The target was a BrnT family toxin from Jiella avicenniae: MRFEWDDAKASGNFEKHGVAFVDAAQIFAGPILRVRDERNAYGEERFRAVGSVRGLVLVVIFTRRVEAIRIISAWKAGRNDRRRYDQILADRIDR

The starting binder was a nanobody of 120 residues: QVQLVESGGGLVQAGGSLRLSCAASGSTISKYLVGWYRQAPGKQREVVATSLGDGRTKYADSVKGRFTISRDNDKNTVDLQMNNLKPEDTADYYCRAVDNNDLDSEDSYWGQGTQVTVSS

Structure prediction before any mutation:
Amino acid sequence: MRFEWDDAKASGNFEKHGVAFVDAAQIFAGPILRVRDERNAYGEERFRAVGSVRGLVLVVIFTRRVEAIRIISAWKAGRNDRRRYDQILADRIDR
Amino acid sequence: QVQLVESGGGLVQAGGSLRLSCAASGSTISKYLVGWYRQAPGKQREVVATSLGDGRTKYADSVKGRFTISRDNDKNTVDLQMNNLKPEDTADYYCRAVDNNDLDSEDSYWGQGTQVTVSS
Repeated sequence: MRFEWDDAKASGNFEKHGVAFVDAAQIFAGPILRVRDERNAYGEERFRAVGSVRGLVLVVIFTRRVEAIRIISAWKAGRNDRRRYDQILADRIDR
Repeated sequence: QVQLVESGGGLVQAGGSLRLSCAASGSTISKYLVGWYRQAPGKQREVVATSLGDGRTKYADSVKGRFTISRDNDKNTVDLQMNNLKPEDTADYYCRAVDNNDLDSEDSYWGQGTQVTVSS
């Protein structure tokens, strides 16, 4: 799986949120909760993934390319997103 | 679409060891959360151990310290090493795969199961 991003956006995201896109990319190695993000209306579908890296739950906004995931933004998941992610993961394991 | 086949079950005396293997075909096991489950007669199926695919593992309290789950991506397998077996570990053991890329999916893939009997 390949990842790409705009370097200026990556720098801005790190300055604003403290999350590097190289770390955000790592959530895709494990279980993710993915939903379509409604904020893109101009022919490019955006997705919102919630996943974990080294015990930290992140939210990542991305689009799909033919051979890559393009990362748009990423931040630490808030309490509600973290709780929902943990609960869904536990439910899938128990089911 | 992945197919799973368990092997390694059998009869073992209490205190003994057994290694179960879950062999995957049709897809690479690296794309999946994989768990071992067991069902004793008259009981509900329960999770025993889970490999999340990102290096994390989880265990039921009843098997911690005795059972170890491991992946071998080259062999496309997920194994369960069971040590210090007890009669209460007697059950049918199943492996199950869930696509890591879609936790909300209702889809999962099950093996046919392998029987473990632990005698006293």

The site comprised the target's Gly30–Pro31–Ile32 loop, the adjoining strand at Leu33, and a C-terminal helix bearing Tyr85, Leu89, Arg92 and Ile93. The nanobody, numbered here sequentially and not by an antibody scheme, reached all three through CDR3. Its CDR2 met the loop, while CDR1, CDR2 and framework residues gathered around Ile93. All structures and effects on binding were computed, and none has been tested by experiment. Each variant was compared with its parent, the best design up to that point.

Changing threonine 50 to tryptophan and asparagine 100 to phenylalanine gave a variant that ranked far lower. In the parent, Thr50 lay against target Ile93, while Asn100 rested on target Gly30 and Pro31 and paired its backbone with that of Ile32. The variant had no reliable binding pose, perhaps because one or both rings were too bulky.

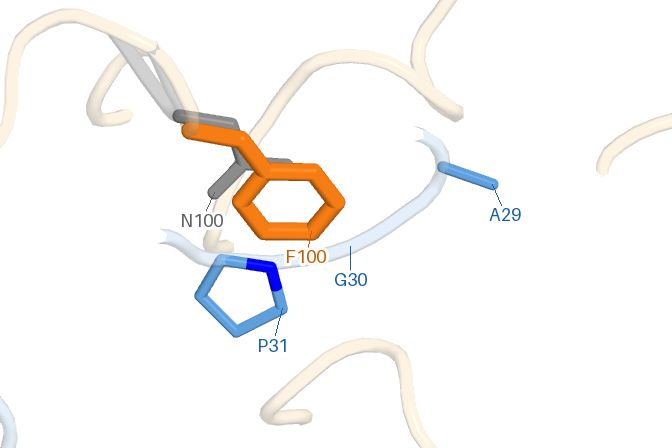
Asparagine 100 to phenylalanine, with the old side chain in gray, the new in orange, and target Ala29, Gly30 and Pro31 in blue. These views use one predicted model apiece and draw its polar contacts as dashes; some don't hold up in repeat predictions, and the text doesn't count them.

Arginine 96 to threonine with aspartate 107 to glutamate also ranked far worse. Arg96 had hydrogen-bonded to the backbone of target Arg92 despite their like charges, and Asp107 had bonded to Arg92 through its own backbone. The variant could not be placed with confidence, and threonine may have been too short to replace the arginine.

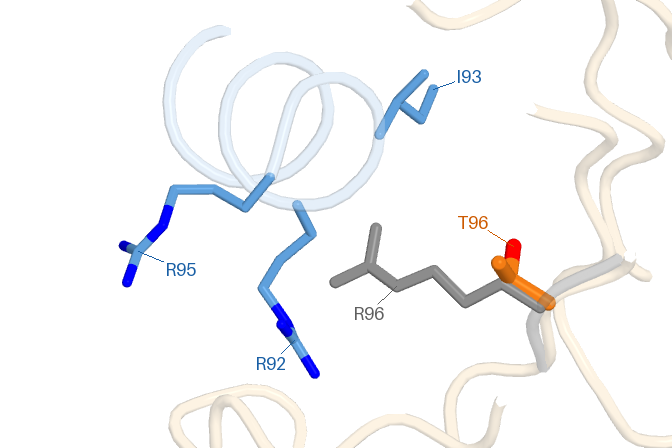
Arginine 96 to threonine, overlaid on the parent's pose, with target Arg92, Ile93 and Arg95.

In CDR2, aspartate 54 to leucine and arginine 56 to isoleucine made the nanobody far less likely to bind, by the model. Asp54 had sat against target Gly30, whereas Arg56 only grazed Pro31, Ser52 and Tyr85. Replacing both charges with hydrocarbon left no dependable pose, a loss these modest contacts did not explain.

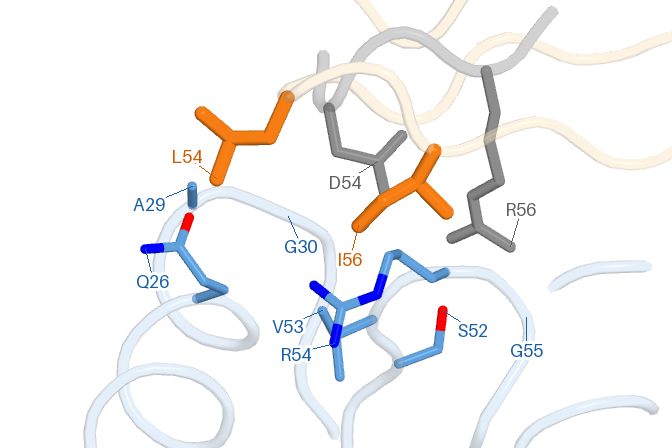
Aspartate 54 to leucine and arginine 56 to isoleucine near target Ala29, Gly30 and Ser52.

The variant carrying arginine 56 to asparagine and aspartate 102 to phenylalanine ranked far lower, and its placement was uncertain. Like Arg56, Asp102 had been peripheral, just brushing target Ile32, so the contacts offered no clear cause.

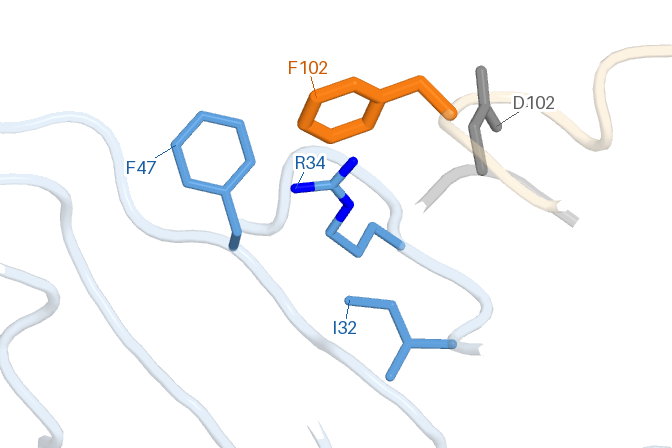
Aspartate 102 to phenylalanine beside target Ile32, Arg34 and Phe47.

With serine 105 changed to glutamine and aspartate 107 to tyrosine, the nanobody was expected to be a far weaker binder. Both original residues had hydrogen-bonded to target Arg92 through their backbones. No convincing complex emerged, possibly because the larger side chains disturbed the CDR3 shape that presented those backbone groups.

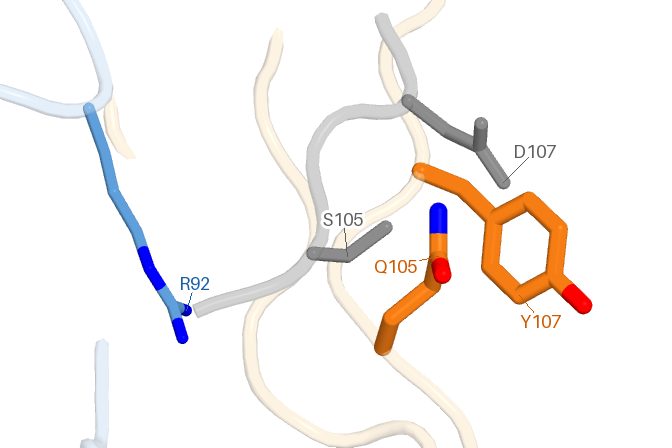
Serine 105 to glutamine and aspartate 107 to tyrosine around target Arg92.

Threonine 50 to serine, paired with aspartate 104 to arginine, ranked far worse and left the pose unresolved. Serine lacked the methyl group of Thr50, which had touched target Ile93. The other change reversed a charge beside target Leu33 and may have brought repulsion from the target's nearby Arg84.

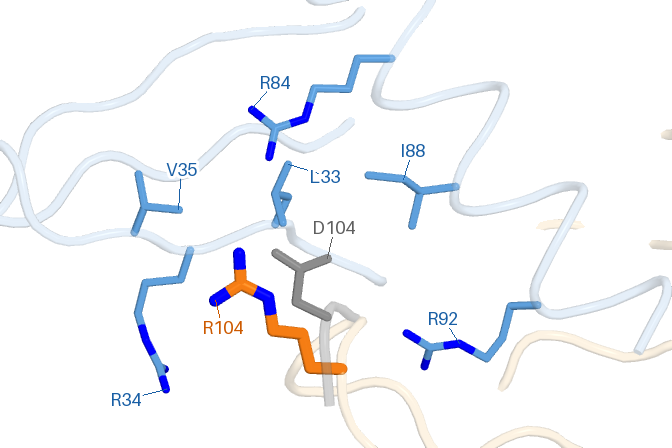
Aspartate 104 to arginine among target Leu33, Arg34, Arg84 and Ile88.

Leucine 33 to valine and asparagine 100 to leucine together ranked far below the parent. The binder's Leu33 had leaned on target Ile93, and valine shortened its reach, while Leu100 removed a polar amide next to target Gly30 and Pro31. Either could have contributed to the lack of a trustworthy pose.

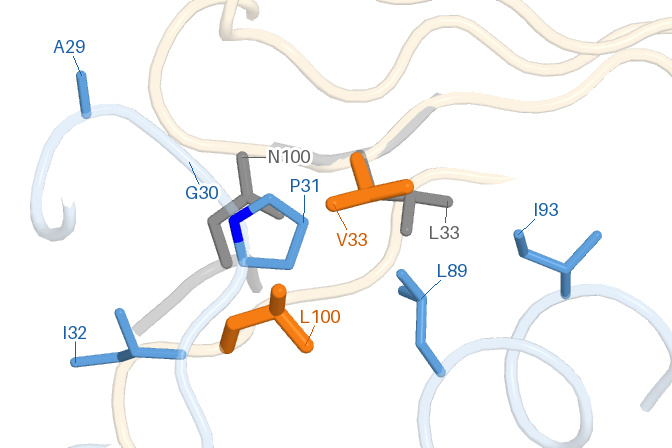
Asparagine 100 to leucine and leucine 33 to valine, overlaid on the parent's pose, with target Gly30, Pro31 and Ile93.

Changing leucine 52 to tyrosine and asparagine 100 to histidine made binding far less likely, by the model. Both parent residues had touched target Pro31. Rings at these positions may have crowded the loop, although the variant's position was too uncertain to show this.

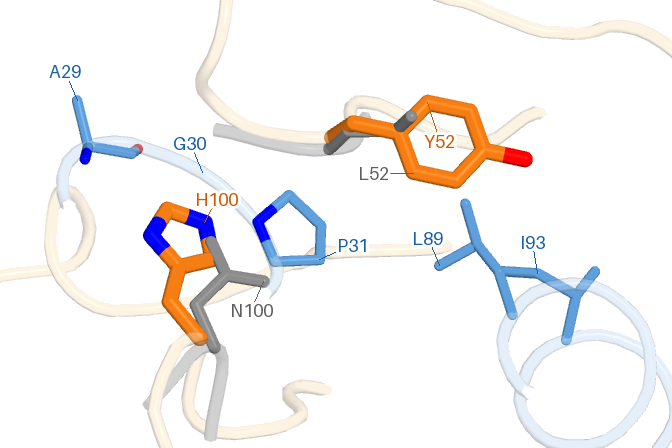
Asparagine 100 to histidine and leucine 52 to tyrosine near target Gly30, Pro31 and Leu89.

Leucine 33 to valine, now with lysine 58 to threonine, ranked far lower and gave no settled pose. Binder Leu33 had made firm contact with target Ile93, which Lys58 scarcely reached. Suspicion therefore fell on the valine, though it was never tested alone.

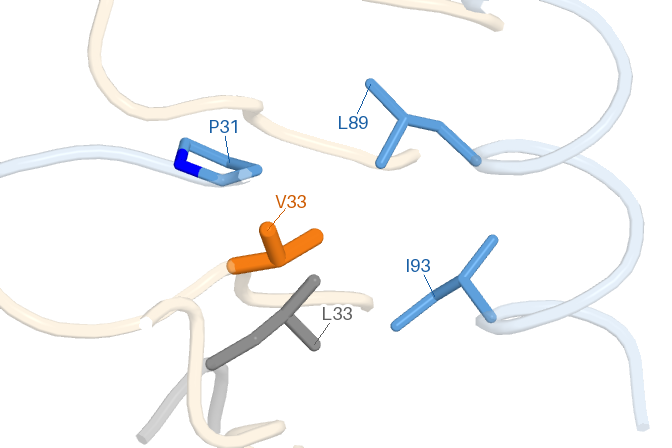
Leucine 33 to valine with target Pro31, Leu89 and Ile93.

Leucine 103 to proline with glutamate 106 to isoleucine was expected to give a far weaker binder. Leu103 had nestled among target Pro31, Ile32, Leu33, Tyr85 and Leu89, its backbone hydrogen-bonded to Ile32 and Arg92, and Glu106 had formed a salt bridge with target Arg95. Proline restricts the backbone and lacks an amide hydrogen, and isoleucine cannot pair with a charge, so either could explain why no reliable pose remained. The starting design was still the parent.

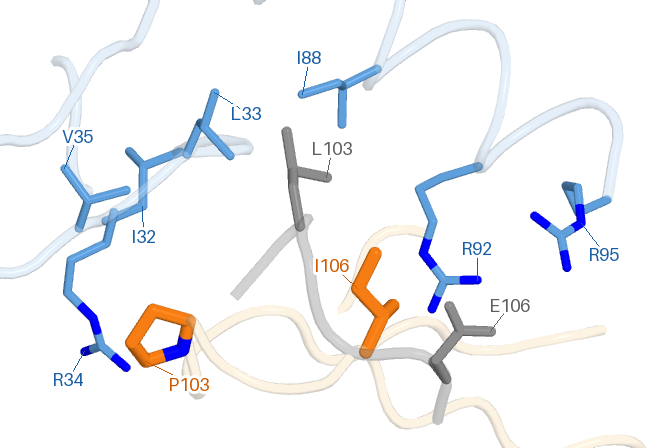
Leucine 103 to proline and glutamate 106 to isoleucine, overlaid on the parent's pose, with target Ile32, Leu33, Arg92 and Arg95.

Valine 98 to isoleucine with asparagine 100 to glutamine ranked higher, and both changes were carried forward. Each lengthened a side chain by one carbon while preserving its chemistry. Ile98 lay against target Arg92, as valine had. Gln100 kept the contacts with target Gly30, Pro31 and Ile32 and added a hydrogen bond to the backbone of Ala29, plausibly through its longer reach. Binder Arg96 also gained a bond to the backbone of target Arg95. The contributions of the two changes could not be separated.

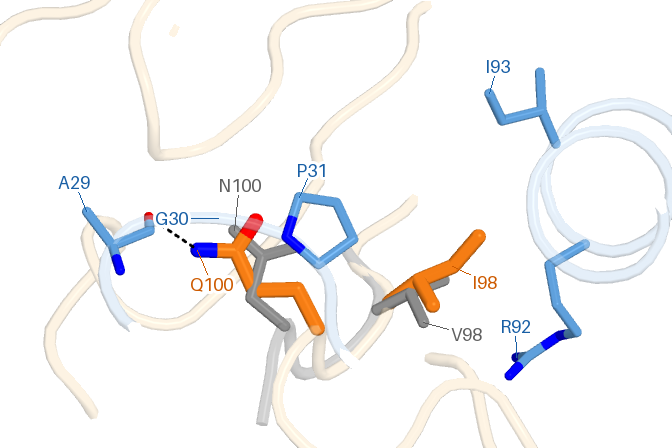
Asparagine 100 to glutamine and valine 98 to isoleucine beside target Ala29, Gly30, Pro31 and Arg92.

On this new parent, isoleucine 98 to phenylalanine and leucine 103 to proline ranked far worse. A ring replaced the side chain resting on target Arg92, and proline displaced the leucine spanning the target's loop and helix. The repeated absence of a credible pose pointed to proline without clearing phenylalanine.

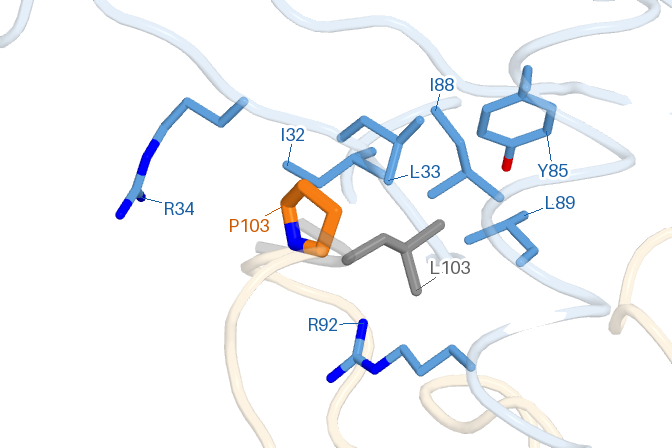
Leucine 103 to proline among target Ile32, Leu33, Tyr85, Leu89 and Arg92.

Leucine 33 to isoleucine and aspartate 102 to asparagine produced a variant more likely to bind, by the model, and it became the parent. Binder residue 33 shifted its contact from target Ile93 to Pro31. Asn102 skimmed target Ile32 and Arg34 as aspartate had, but no longer Arg92. Isoleucine, unlike valine, preserved leucine's volume and may have fitted the proline ring well, but these small differences did not establish which change helped.

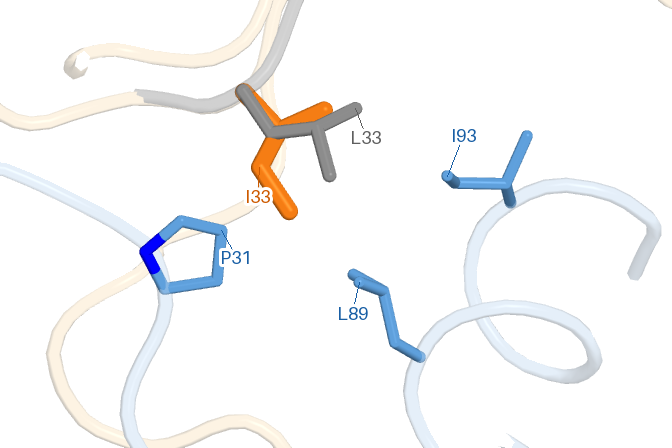
Leucine 33 to isoleucine with target Pro31, Leu89 and Ile93.

Changing asparagine 101 to tryptophan and aspartate 104 to tyrosine gave a variant that ranked better, and both were retained. Asn101 had made only glancing contact with target Ile32 and Arg34. Trp101 lay against Met1, Phe28, Ile32 and Ile69, hydrogen-bonded to the backbone of Phe28, and bonded through its own backbone to Arg34. Tyr104 kept the contact with target Leu33, extended to Val35 and Ile88, and replaced the salt bridge that the parent's Asp104 made to Arg84 with a hydrogen bond. Covering these nonpolar patches apparently outweighed the cost to binder Leu103, which lost its backbone pairing with target Ile32 and its contact with Tyr85.

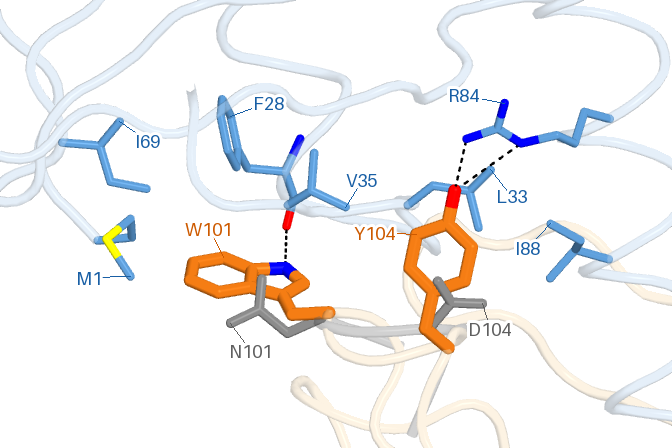
Asparagine 101 to tryptophan and aspartate 104 to tyrosine with target Met1, Phe28, Leu33, Val35, Ile69, Arg84 and Ile88.

Aspartate 54 to isoleucine with tyrosine 104 to glutamine ranked lower. Ile54 still touched target Ala29 but lost the parent's backbone hydrogen bond to it and the contact with Gly30. Gln104 retained only target Leu33, with which binder Leu103 lost contact. A new contact from binder Leu52 to target Leu89 and a salt bridge from binder Glu106 to target Arg95 evidently did not compensate.

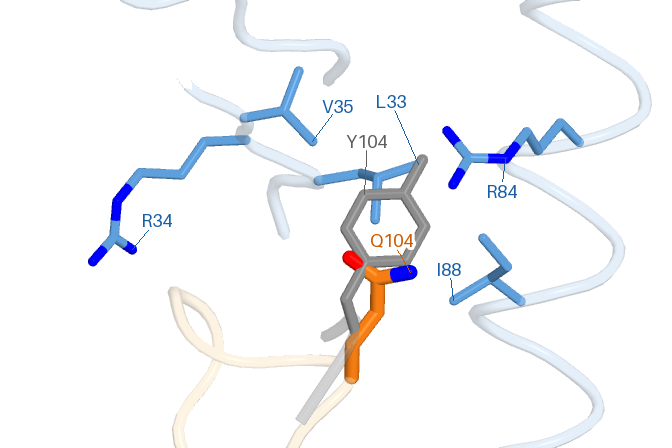
Tyrosine 104 to glutamine beside target Leu33, Val35, Arg84 and Ile88.

Returning asparagine 102 to aspartate while changing serine 105 to tyrosine was expected to make a weaker binder. Asp102 gained only a faint contact with target Ile32, and Tyr105 lost serine's backbone hydrogen bond to Arg92. Binder Tyr104 now touched target Arg34 but lost its bond to Arg84, and binder Arg96 lost its bond to the backbone of target Ile93. The pattern suggested that CDR3 had loosened against the helix.

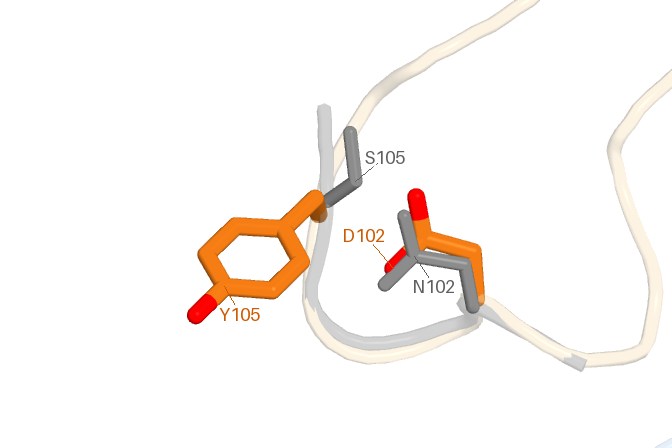
Asparagine 102 to aspartate and serine 105 to tyrosine, with no target residue near enough to be drawn.

Serine 30 to aspartate with tyrosine 104 to phenylalanine ranked about level with the parent, which was kept. Binder residue 30 remained marginal, beside target Ala29. Phe104 held on to target Leu33 and Ile88 but gave up Val35 and the hydrogen bond to Arg84, and binder Leu103 lost its backbone bond to target Arg92. Unless Asp30 masked a loss, the ring at position 104 seemed to matter more than its hydroxyl.

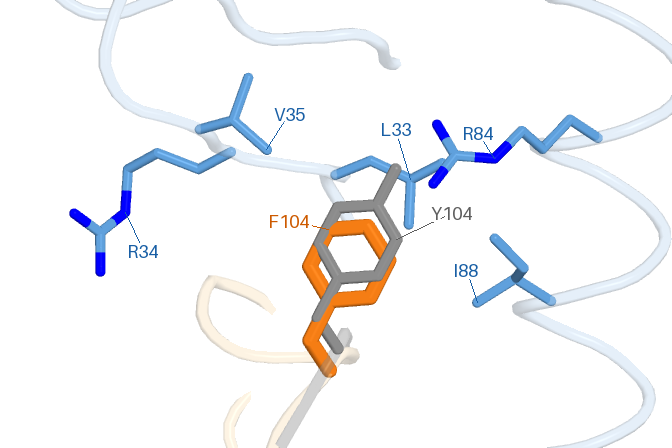
Tyrosine 104 to phenylalanine beside target Leu33, Val35, Arg84 and Ile88.

Glycine 53 to leucine and arginine 96 to leucine left the nanobody far less likely to bind, by the model, and without a well-defined pose. Arg96 had hydrogen-bonded to the backbones of target Arg92, Ile93 and Arg95, which a leucine side chain cannot do. Gly53 had barely reached target Ala29, but added bulk there might also have distorted CDR2.

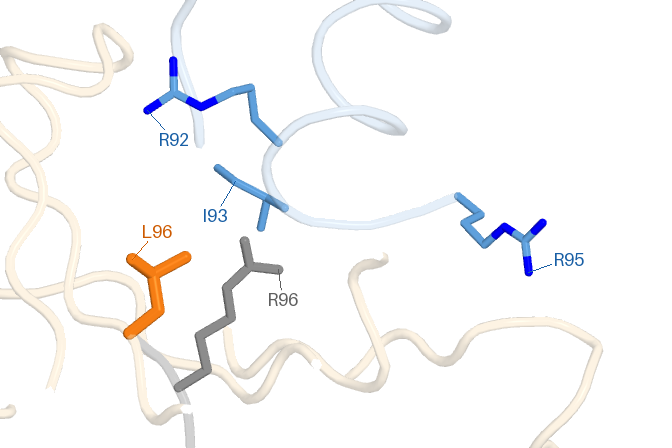
Arginine 96 to leucine with target Arg92, Ile93 and Arg95.

Glutamine 100 to leucine with tryptophan 101 to aspartate ranked far worse. Leu100 preserved the contacts with target Gly30, Pro31 and Ile32 but lost the hydrogen bond to Ala29. Asp101 still met target Ile32 and Arg34 but abandoned Met1, Phe28 and Ile69. Its new salt bridge to target Arg64, even with restored backbone pairing between binder Leu103 and target Ile32, appeared a poor exchange for the indole and the amide.

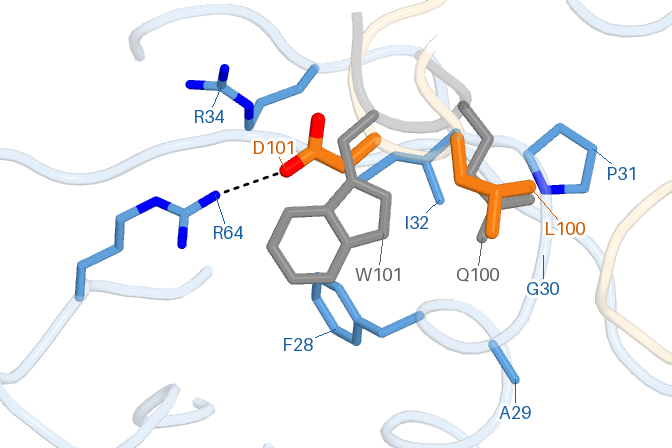
Tryptophan 101 to aspartate and glutamine 100 to leucine near target Phe28, Ala29, Ile32, Arg34 and Arg64.

The best design overall combined Ile33, Ile98, Gln100, Trp101, Asn102 and Tyr104. It ranked far higher than the starting nanobody, and its interface was predicted with confidence. Its sequence was: QVQLVESGGGLVQAGGSLRLSCAASGSTISKYIVGWYRQAPGKQREVVATSLGDGRTKYADSVKGRFTISRDNDKNTVDLQMNNLKPEDTADYYCRAIDQWNLYSEDSYWGQGTQVTVSS

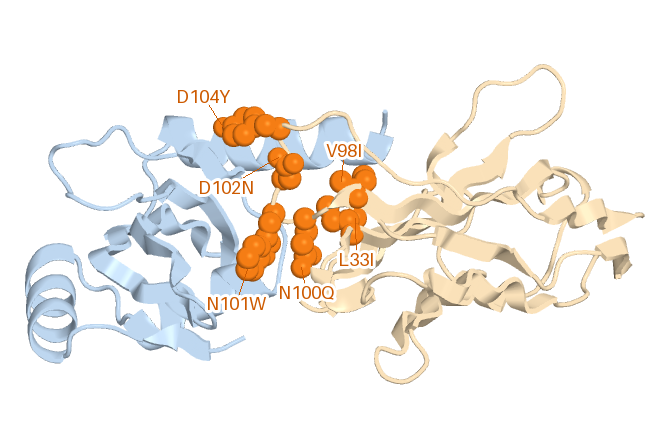
The final complex, with the target in pale blue, the binder in pale orange, and side chains that differ from the start as orange spheres.

For this target, the predictions favored a CDR3 that combined nonpolar coverage with hydrogen bonds to the target's backbone. Coverage came from tryptophan at 101 against target Met1, Phe28, Ile32 and Ile69, leucine at 103 between the loop and Leu89, and an aromatic ring at 104 over Leu33 and Ile88. Glutamine at 100 reached the backbone of target Ala29, and arginine at 96 engaged the backbone at the end of the helix. Target Arg92 was held by binder Ile98 and the backbones of residues 103, 105 and 107. Around this core, binder Ile33 and Leu52 supplied aliphatic contact with target Pro31, Asp54 met Ala29 and Gly30, and Tyr37 and Thr50 met Ile93.

The predictions disfavored variants with proline at 103, threonine or leucine at 96, rings or leucine at 100, valine at 33, aspartate at 101, arginine or glutamine at 104, hydrophobic residues at 54, or larger residues at 105 and 107. Because changes always came in pairs, each of these preferences remained an inference. More broadly, neither removing a like charge nor gaining a salt bridge was enough to raise a design's rank, and the model preferred modest adjustments at established loop contacts, with aromatic side chains where nonpolar target surface lay uncovered.